Our target is a DUF2147 domain-containing protein from the marine bacterium Aquimarina, and our binder is a nanobody of 112 residues. The structures and the outcomes here all come from a computer model; nobody has tested binding at the bench. Numbering simply runs along each chain.

Target: MKNILLIISLFVYSVATAQKSTDNFEGNWKMEEGFIVHIDKEEKIFRGTIVKKNKVILENIAFENNQWTATLIKPKDGKKVNCTLLLEGQKLKVIVKKGFVSKTLTWSKQL

Starting nanobody: EVQLVESGGGLVQAGGSLRLSCVASGIDISDLFLAWYRQPPGNERDWVATIFDDDAKYADSVKGRFTVSRDNAKNTLYLQMNSLEPEDTATYYCWDLFWLIWGQGTLVTVSS

In silico complex, binder last:
Amino acid sequence: MKNILLIISLFVYSVATAQKSTDNFEGNWKMEEGFIVHIDKEEKIFRGTIVKKNKVILENIAFENNQWTATLIKPKDGKKVNCTLLLEGQKLKVIVKKGFVSKTLTWSKQL
Amino acid sequence: EVQLVESGGGLVQAGGSLRLSCVASGIDISDLFLAWYRQPPGNERDWVATIFDDDAKYADSVKGRFTVSRDNAKNTLYLQMNSLEPEDTATYYCWDLFWLIWGQGTLVTVSS
Repeated sequence: MKNILLIISLFVYSVATAQKSTDNFEGNWKMEEGFIVHIDKEEKIFRGTIVKKNKVILENIAFENNQWTATLIKPKDGKKVNCTLLLEGQKLKVIVKKGFVSKTLTWSKQL
Repeated sequence: EVQLVESGGGLVQAGGSLRLSCVASGIDISDLFLAWYRQPPGNERDWVATIFDDDAKYADSVKGRFTVSRDNAKNTLYLQMNSLEPEDTATYYCWDLFWLIWGQGTLVTVSS
């Protein structure tokens, strides 16, 4: 039980809300871990940056096949992984899959 | 390949202190965005503390009592836990936010 790694079991099945090409990710999003990601849109391209660190962590945000895809950039070493973005009200889910394992980061809209 | 191993847990009376360690192998700890999480018995995982560069963030429930730090030469992340309360009883995990890796956890039990 203690090794169940409930973190994996906490990836939440997304409510059946269709993604839209008009979804707007702009704003300040608070990570559970206390840092804030600012997403802005420049020339129709969204980009996410950790506030006060000036580090880009989300780029190549695009709507393809009824999904939002993006590149997540690890802040310390610059390595890139593909992810899916899902906007659910005041929550932004960043879904990272590697093989049969997935992890969902949930960021909350900051007002 | 990449592994995180937590240690330092144990049984302690309320008001006591413990220092937890998270040793990384297969990667430099300076390349990770590491955080401490805890899972109380029968409950969901809670975030505890995060360190990024020299900037540390804490959950409100542990502010002023817990200190996160790292020693890059030892490839180790630390959690110094002071003024422990029974509510701090949990299995503690270190976890890299962006890499799908986490440790097996170390159990902390705080008796009243």

In the starting pose, the nanobody faces a patch with two characters. One is greasy, with the target's F35, L72 and P75. The other is charged: mostly lysines, plus the acidic pair E32 and E33. In CDR2, the binder's T50 hydrogen-bonds to the backbone of the target's E33, F52 lies on F35, and D53 and D55 form salt bridges with K76 and K53. In CDR3, D96 pairs with K74, while F98 covers L72 and P75. In CDR1, F33 touches F35 and P75, and D31 sits uncomfortably close to another acid, the target's D77. Each variant changes the best design so far, which I call the template.

## Variant 1: D31->Y, F98->R, W99->I

This variant changes CDR1 once and CDR3 twice, and by the model it is far less likely to bind. The template stays as it is. Before the edits, D31 sits by the target's D77, F98 covers L72, K74 and P75, and W99 lies along K74 and K79. Afterwards the model cannot place the new side chains with confidence, so there are no new contacts to read. One plausible factor is that F98->R brings positive charge to a spot beside a lysine, but the three edits can't be separated.

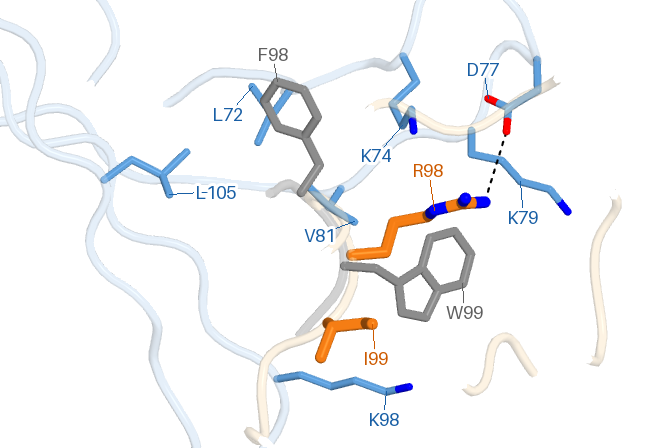
Close-up of F98->R and W99->I, with the old side chains in gray, the new ones in orange and target residues including L72, K74 and K79 in blue. The close-ups each come from a single predicted structure, whose polar contacts are dashed; the description keeps to bonds found in a majority of the models.

## Variant 2: F33->L

A single edit in CDR1, and the predicted effect is strongly positive. L33 is carried forward. F33 touches the target's F35 and P75; L33 instead meets M31, E33 and F35. The whole pose shifts too. D31 now hydrogen-bonds to the backbone of K76, while D53 and D96 lose their salt bridges to K76 and K74. So the gain can't come from counting salt bridges. Perhaps the smaller, still greasy leucine lets the binder settle better.

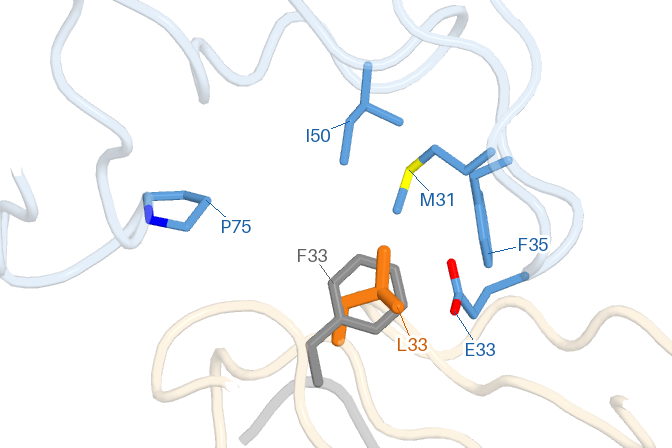
Close-up of F33->L beside the target's M31, E33, F35 and P75.

## Variant 3: D31->E, L97->F, W99->E

One edit in CDR1 and two in CDR3, and together they rank better by the model. All three join the template. At position 31 there is a loss: D31 has a salt bridge to the target's K74, and E31 only grazes K55 and K76. In CDR3, F97 keeps L97's contacts with M31 and L105 and adds E33. W99 rests on K79, whereas E99 forms salt bridges with K74, K79 and K98. An acid among three lysines is a likely contributor, though no single edit earns the credit here.

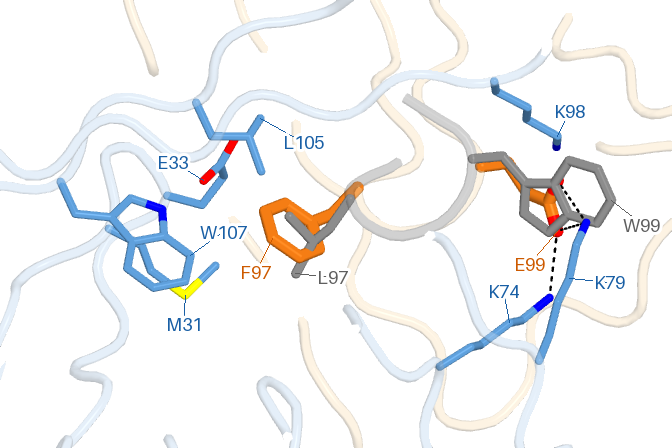
Close-up of L97->F and W99->E, with the target's M31, L105, K74, K79 and K98.

## Variant 4: D53->Y

This CDR2 edit is predicted to be harmless: it ranks about level, and the template keeps D53. The aspartate has salt bridges to the target's K53 and K55. Tyrosine gives those up but lies against both lysines. Meanwhile the neighboring D54 picks up a salt bridge to K53, which may be why the lost charge costs so little.

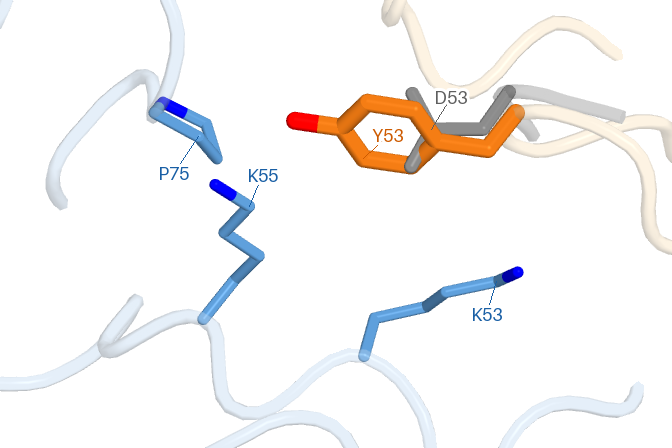
Close-up of D53->Y beside the target's K53, K55 and P75.

## Variant 5: E31->Q, E99->Q, L100->M

With one edit in CDR1 and two in CDR3, this variant ranks worse by the model, and the template is unchanged. E31 has only a faint contact to lose, and Q31 has no steady one. E99 gives up salt bridges to the target's K74, K79 and K98, and Q99 just brushes K74 and K98. M100 keeps V96 and K103 and adds L105. Glutamine is neutral, so the lost charge at position 99 is the likeliest culprit, though the edits come as a set.

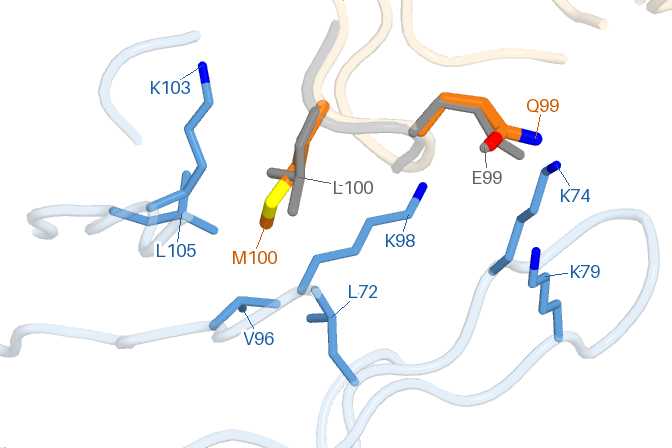
Close-up of L100->M and E99->Q, with the target's K74, K79, K98, V96 and L105.

## Variant 6: K57->A, F97->L

One edit at the end of CDR2, one in CDR3, and the predicted effect is strongly negative. The template holds. The contacts change surprisingly little. A57 still touches the target's G34 and F35, as K57 does. L97 keeps M31 and L105 but loses E33, and the framework's Y37 lets go of E32. Both new side chains are smaller, so thinner coverage is a fair guess, but these contacts don't fully explain so large a drop.

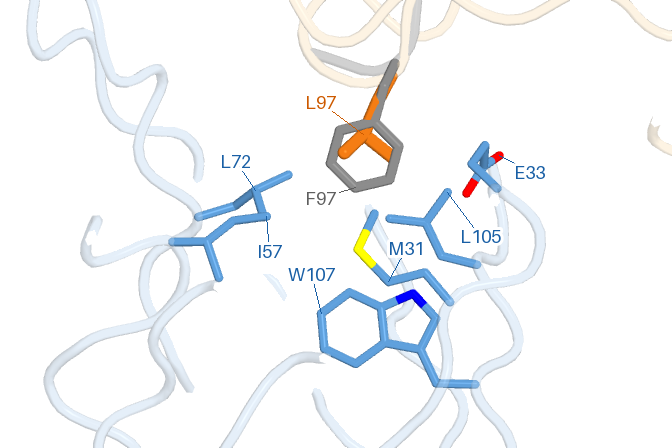
Close-up of F97->L beside the target's M31, E33 and L105.

## Variant 7: F98->Y

This lone CDR3 edit is predicted to be harmful, and F98 stays in the template. The phenylalanine sits on the target's I57, I73, K74 and P75. The tyrosine keeps all of them except I57. Elsewhere, L32 gains K74 and P75, while W95 loses K103. Tyrosine adds a polar hydroxyl to an aromatic ring, and that probably suits this greasy pocket less well.

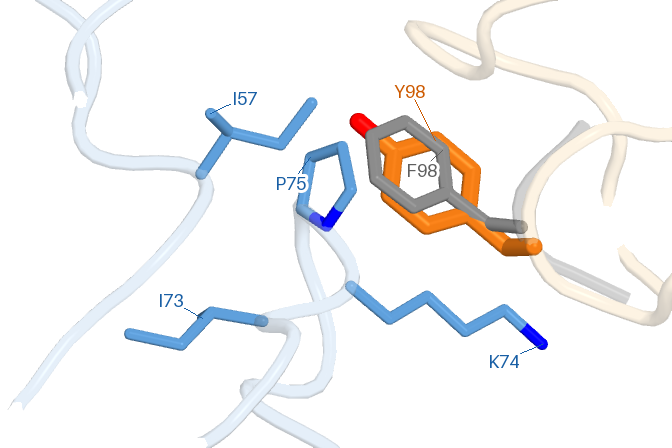
Close-up of F98->Y beside the target's I57, I73, K74 and P75.

## Variant 8: T50->P, F52->L, W95->P

Two edits in CDR2 and one in CDR3 make this variant far less likely to bind, by the model. We keep the template. There, T50 hydrogen-bonds to the backbone of the target's E33, W95 hydrogen-bonds to E33 as well, and F52 covers F35, I50 and K53. The variant gets no trustworthy placement. Proline's side chain can't hydrogen-bond, so both of those bonds would have to go, which fits the result without proving the cause.

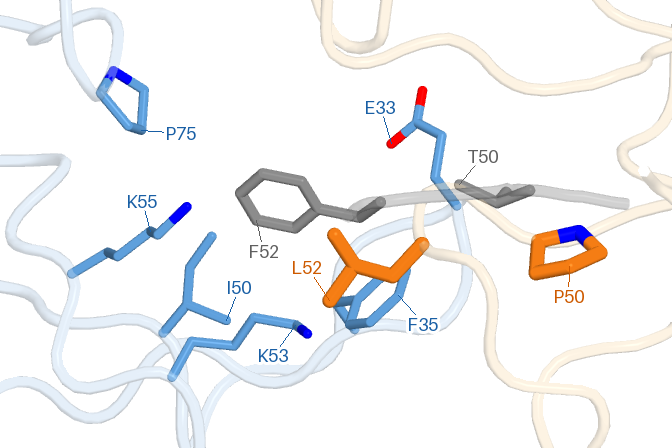
Close-up of F52->L and T50->P, laid onto the earlier design's pose, with the target's E33, F35, I50 and K53.

## Variant 9: T50->R, K57->Q, F98->Y

Here two CDR2 edits join a CDR3 edit we have already met alone, and the variant ranks far worse. The template is untouched. T50 loses its place by the target's E33 and F35, K57 its place on G34 and F35, and F98 its greasy pocket, with no reliable new pose to replace them. F98->Y alone does milder predicted damage, so the CDR2 edits probably add to it. Which one matters more stays open.

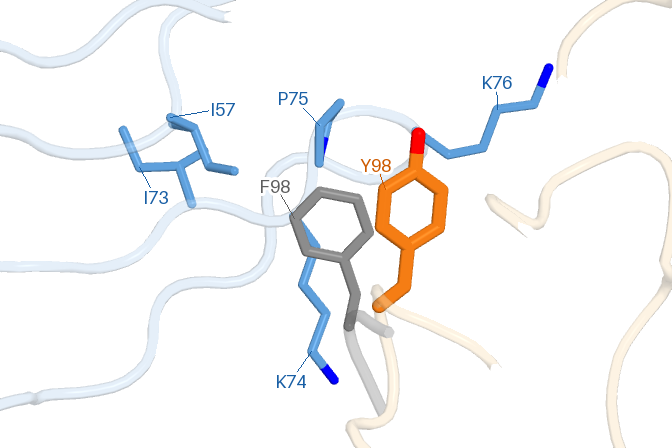
Close-up of F98->Y, with the target's I57, I73, K74, P75 and K76.

## Variant 10: T50->I, F52->L, D53->N

All three edits fall in CDR2, and together they are predicted to be very harmful. The template stands. Again the model offers no confident arrangement. What is at stake is T50's hydrogen bond to the backbone of the target's E33, F52's cover over F35 and I50, and D53's salt bridges to K53 and K55. Isoleucine can't make that hydrogen bond through its side chain. Losing the charge at 53 looks a weaker explanation, since D53->Y alone is harmless.

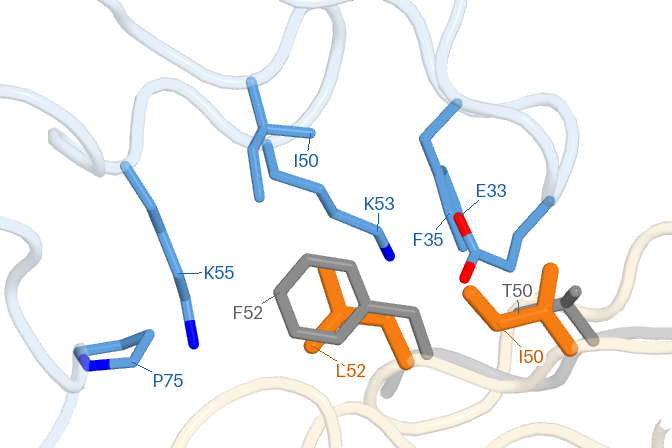
Close-up of F52->L and T50->I, with the target's E33, F35, I50 and K53.

## Variant 11: S30->E, D53->E

One edit in CDR1 and one in CDR2, and the model ranks the pair better. Both go into the template. S30 has no steady contact, while E30 gains a hydrogen bond to the target's K76 through its own backbone, not its new side chain. E53 repeats D53's salt bridges to K53 and K55. Extra negative charge near lysines may help, but the two edits aren't tested apart.

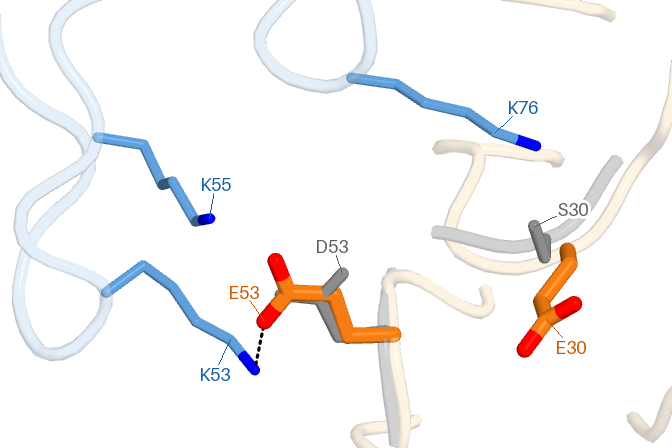
Close-up of D53->E and S30->E beside the target's K53, K55 and K76.

## Variant 12: D55->T

This CDR2 edit makes almost no predicted difference, and the template keeps D55. The aspartate lies against the target's F35 and has a salt bridge to K53. Threonine still touches F35 and trades the salt bridge for a hydrogen bond to K53. D54 also picks up a salt bridge to that lysine, so the charge may simply be covered by a neighbor.

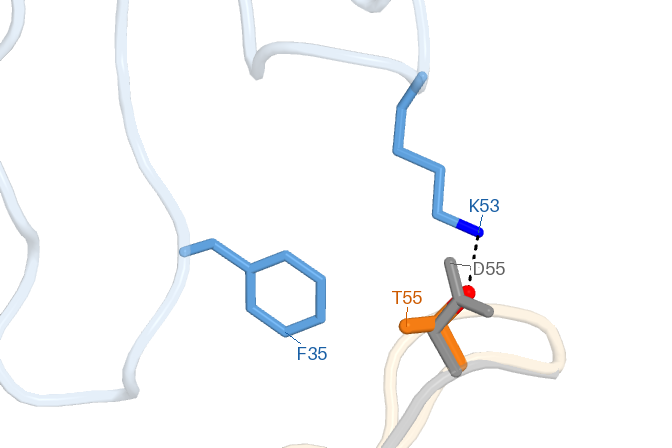
Close-up of D55->T beside the target's F35 and K53.

## Variant 13: D55->Y, W95->D, F97->M

One CDR2 edit and two in CDR3 give a large negative predicted effect, so nothing carries over. The pose shifts. Y55 barely reaches the target's K52, having lost F35 and K53. D95 gives up W95's hydrogen bond to E33 and only skims K76. M97 swaps L105 for F35. An aspartate where W95 meets an acidic residue is a poor match in charge, which may be part of the trouble.

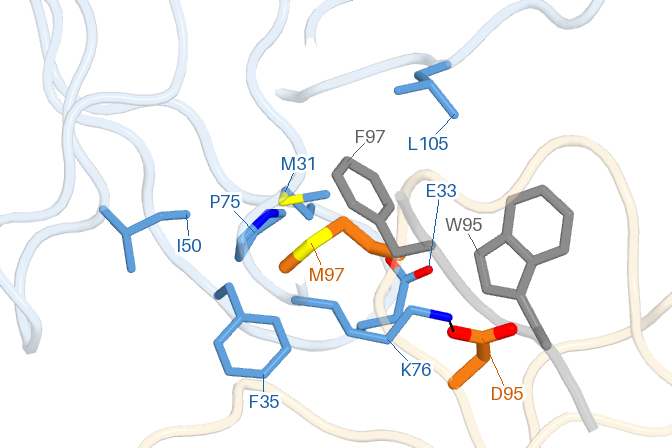
Close-up of F97->M and W95->D, with the target's M31, E33, F35, K76 and L105.

## Variant 14: L33->R, T50->N, F98->L

This variant puts one edit in each CDR, and it is much less likely to bind, by the model. The template remains. L33 rests on the target's E33, T50 bonds to that residue's backbone, and F98 fills the pocket formed by I57, L72, I73, K74 and P75. None of the replacements gets a confident position. F98->L gives up an aromatic ring in that pocket, a possible cost, but the contacts can't assign blame.

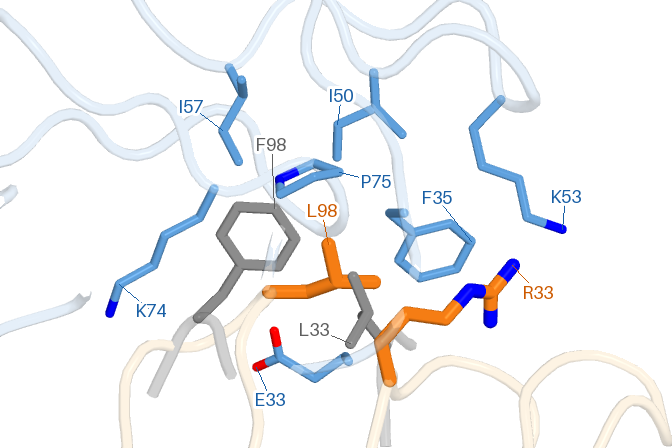
Close-up of F98->L and L33->R, with the target's E33, F35, I57, K74 and P75.

## Variant 15: L32->G, A56->L, K57->L

One CDR1 edit and two in CDR2, and this set is predicted to be helpful. All three enter the template. G32 hardly touches the target, L56 doesn't touch it steadily, and L57 keeps K57's contacts with G34 and F35. L33 regains F35, while D28 and E30 lose backbone hydrogen bonds to K76. A greasy leucine beside F35 is a sensible match, though the contacts alone don't settle where the gain comes from.

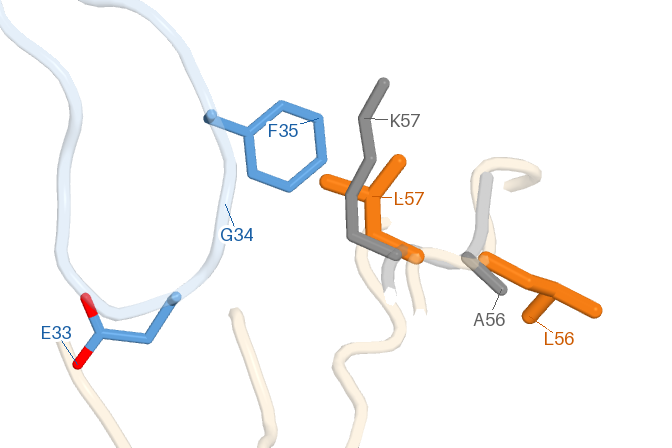
Close-up of K57->L and A56->L beside the target's E33, G34 and F35.

## Variant 16: T50->A, F52->I, I101->V

Two CDR2 edits and one in CDR3 rank far worse by the model, and the template stays put. A50 still touches the target's E33 and F35 but has lost the hydrogen bond, which alanine's side chain can't make. I52 keeps F35 and trades K53 for P75. V101, like I101, has only a marginal contact. Nearby, E53 loses its salt bridge to K53. The missing hydrogen bond is a reasonable suspect, not an isolated one.

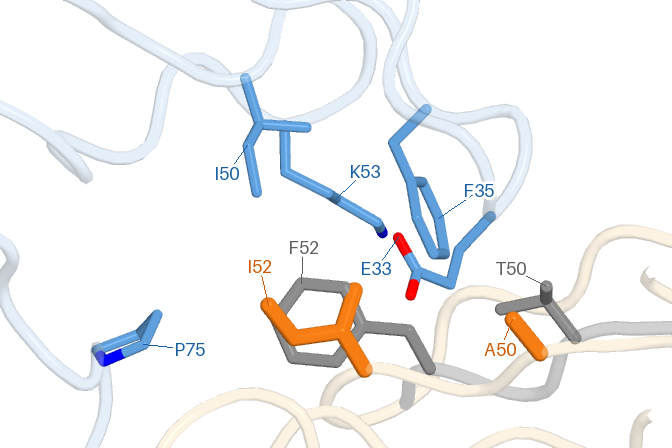
Close-up of F52->I and T50->A, with the target's E33, F35, I50, K53 and P75.

## Where the template ends up

The best design overall is the template from variant 15, predicted to be far more likely to bind than the start.

Final nanobody: EVQLVESGGGLVQAGGSLRLSCVASGIDIEEGLLAWYRQPPGNERDWVATIFEDDLLYADSVKGRFTVSRDNAKNTLYLQMNSLEPEDTATYYCWDFFELIWGQGTLVTVSS

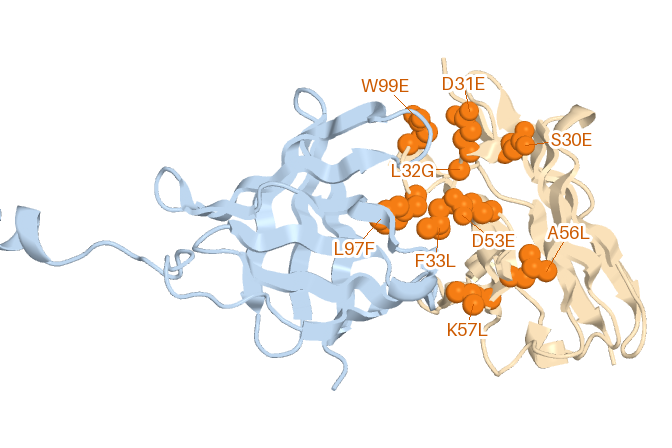
The whole final complex, with the target in pale blue, the nanobody in pale orange and the side chains that differ from the start as orange spheres.

## What this target wants from a binder

The predictions favor matching the patch's two characters. For the greasy part, they favor phenylalanine at 98, over I57, I73 and P75: tyrosine alone ranks worse, and arginine and leucine appear only in failing sets. Leucine at 33 clearly beats phenylalanine. Phenylalanine at 97 and leucine at 57 look good, but only in company.

For the lysines, acids are favored. E99 faces K74, and E53 pairs with K53 and K55. Positions 53 and 55 are forgiving, since D53->Y and D55->T each cost almost nothing alone.

Around the target's E33, keep T50, whose side chain bonds to the backbone there, and W95. Every set that changes T50 ranks far worse, whether to proline, arginine, isoleucine, asparagine or alanine, though it never changes alone. F52 deserves the same caution, since it always changes alongside T50.

So avoid positive charge beside the lysines, acid beside E33, and polar groups in the greasy pocket. E31 still sits near the acidic D77, a spot that remains unresolved.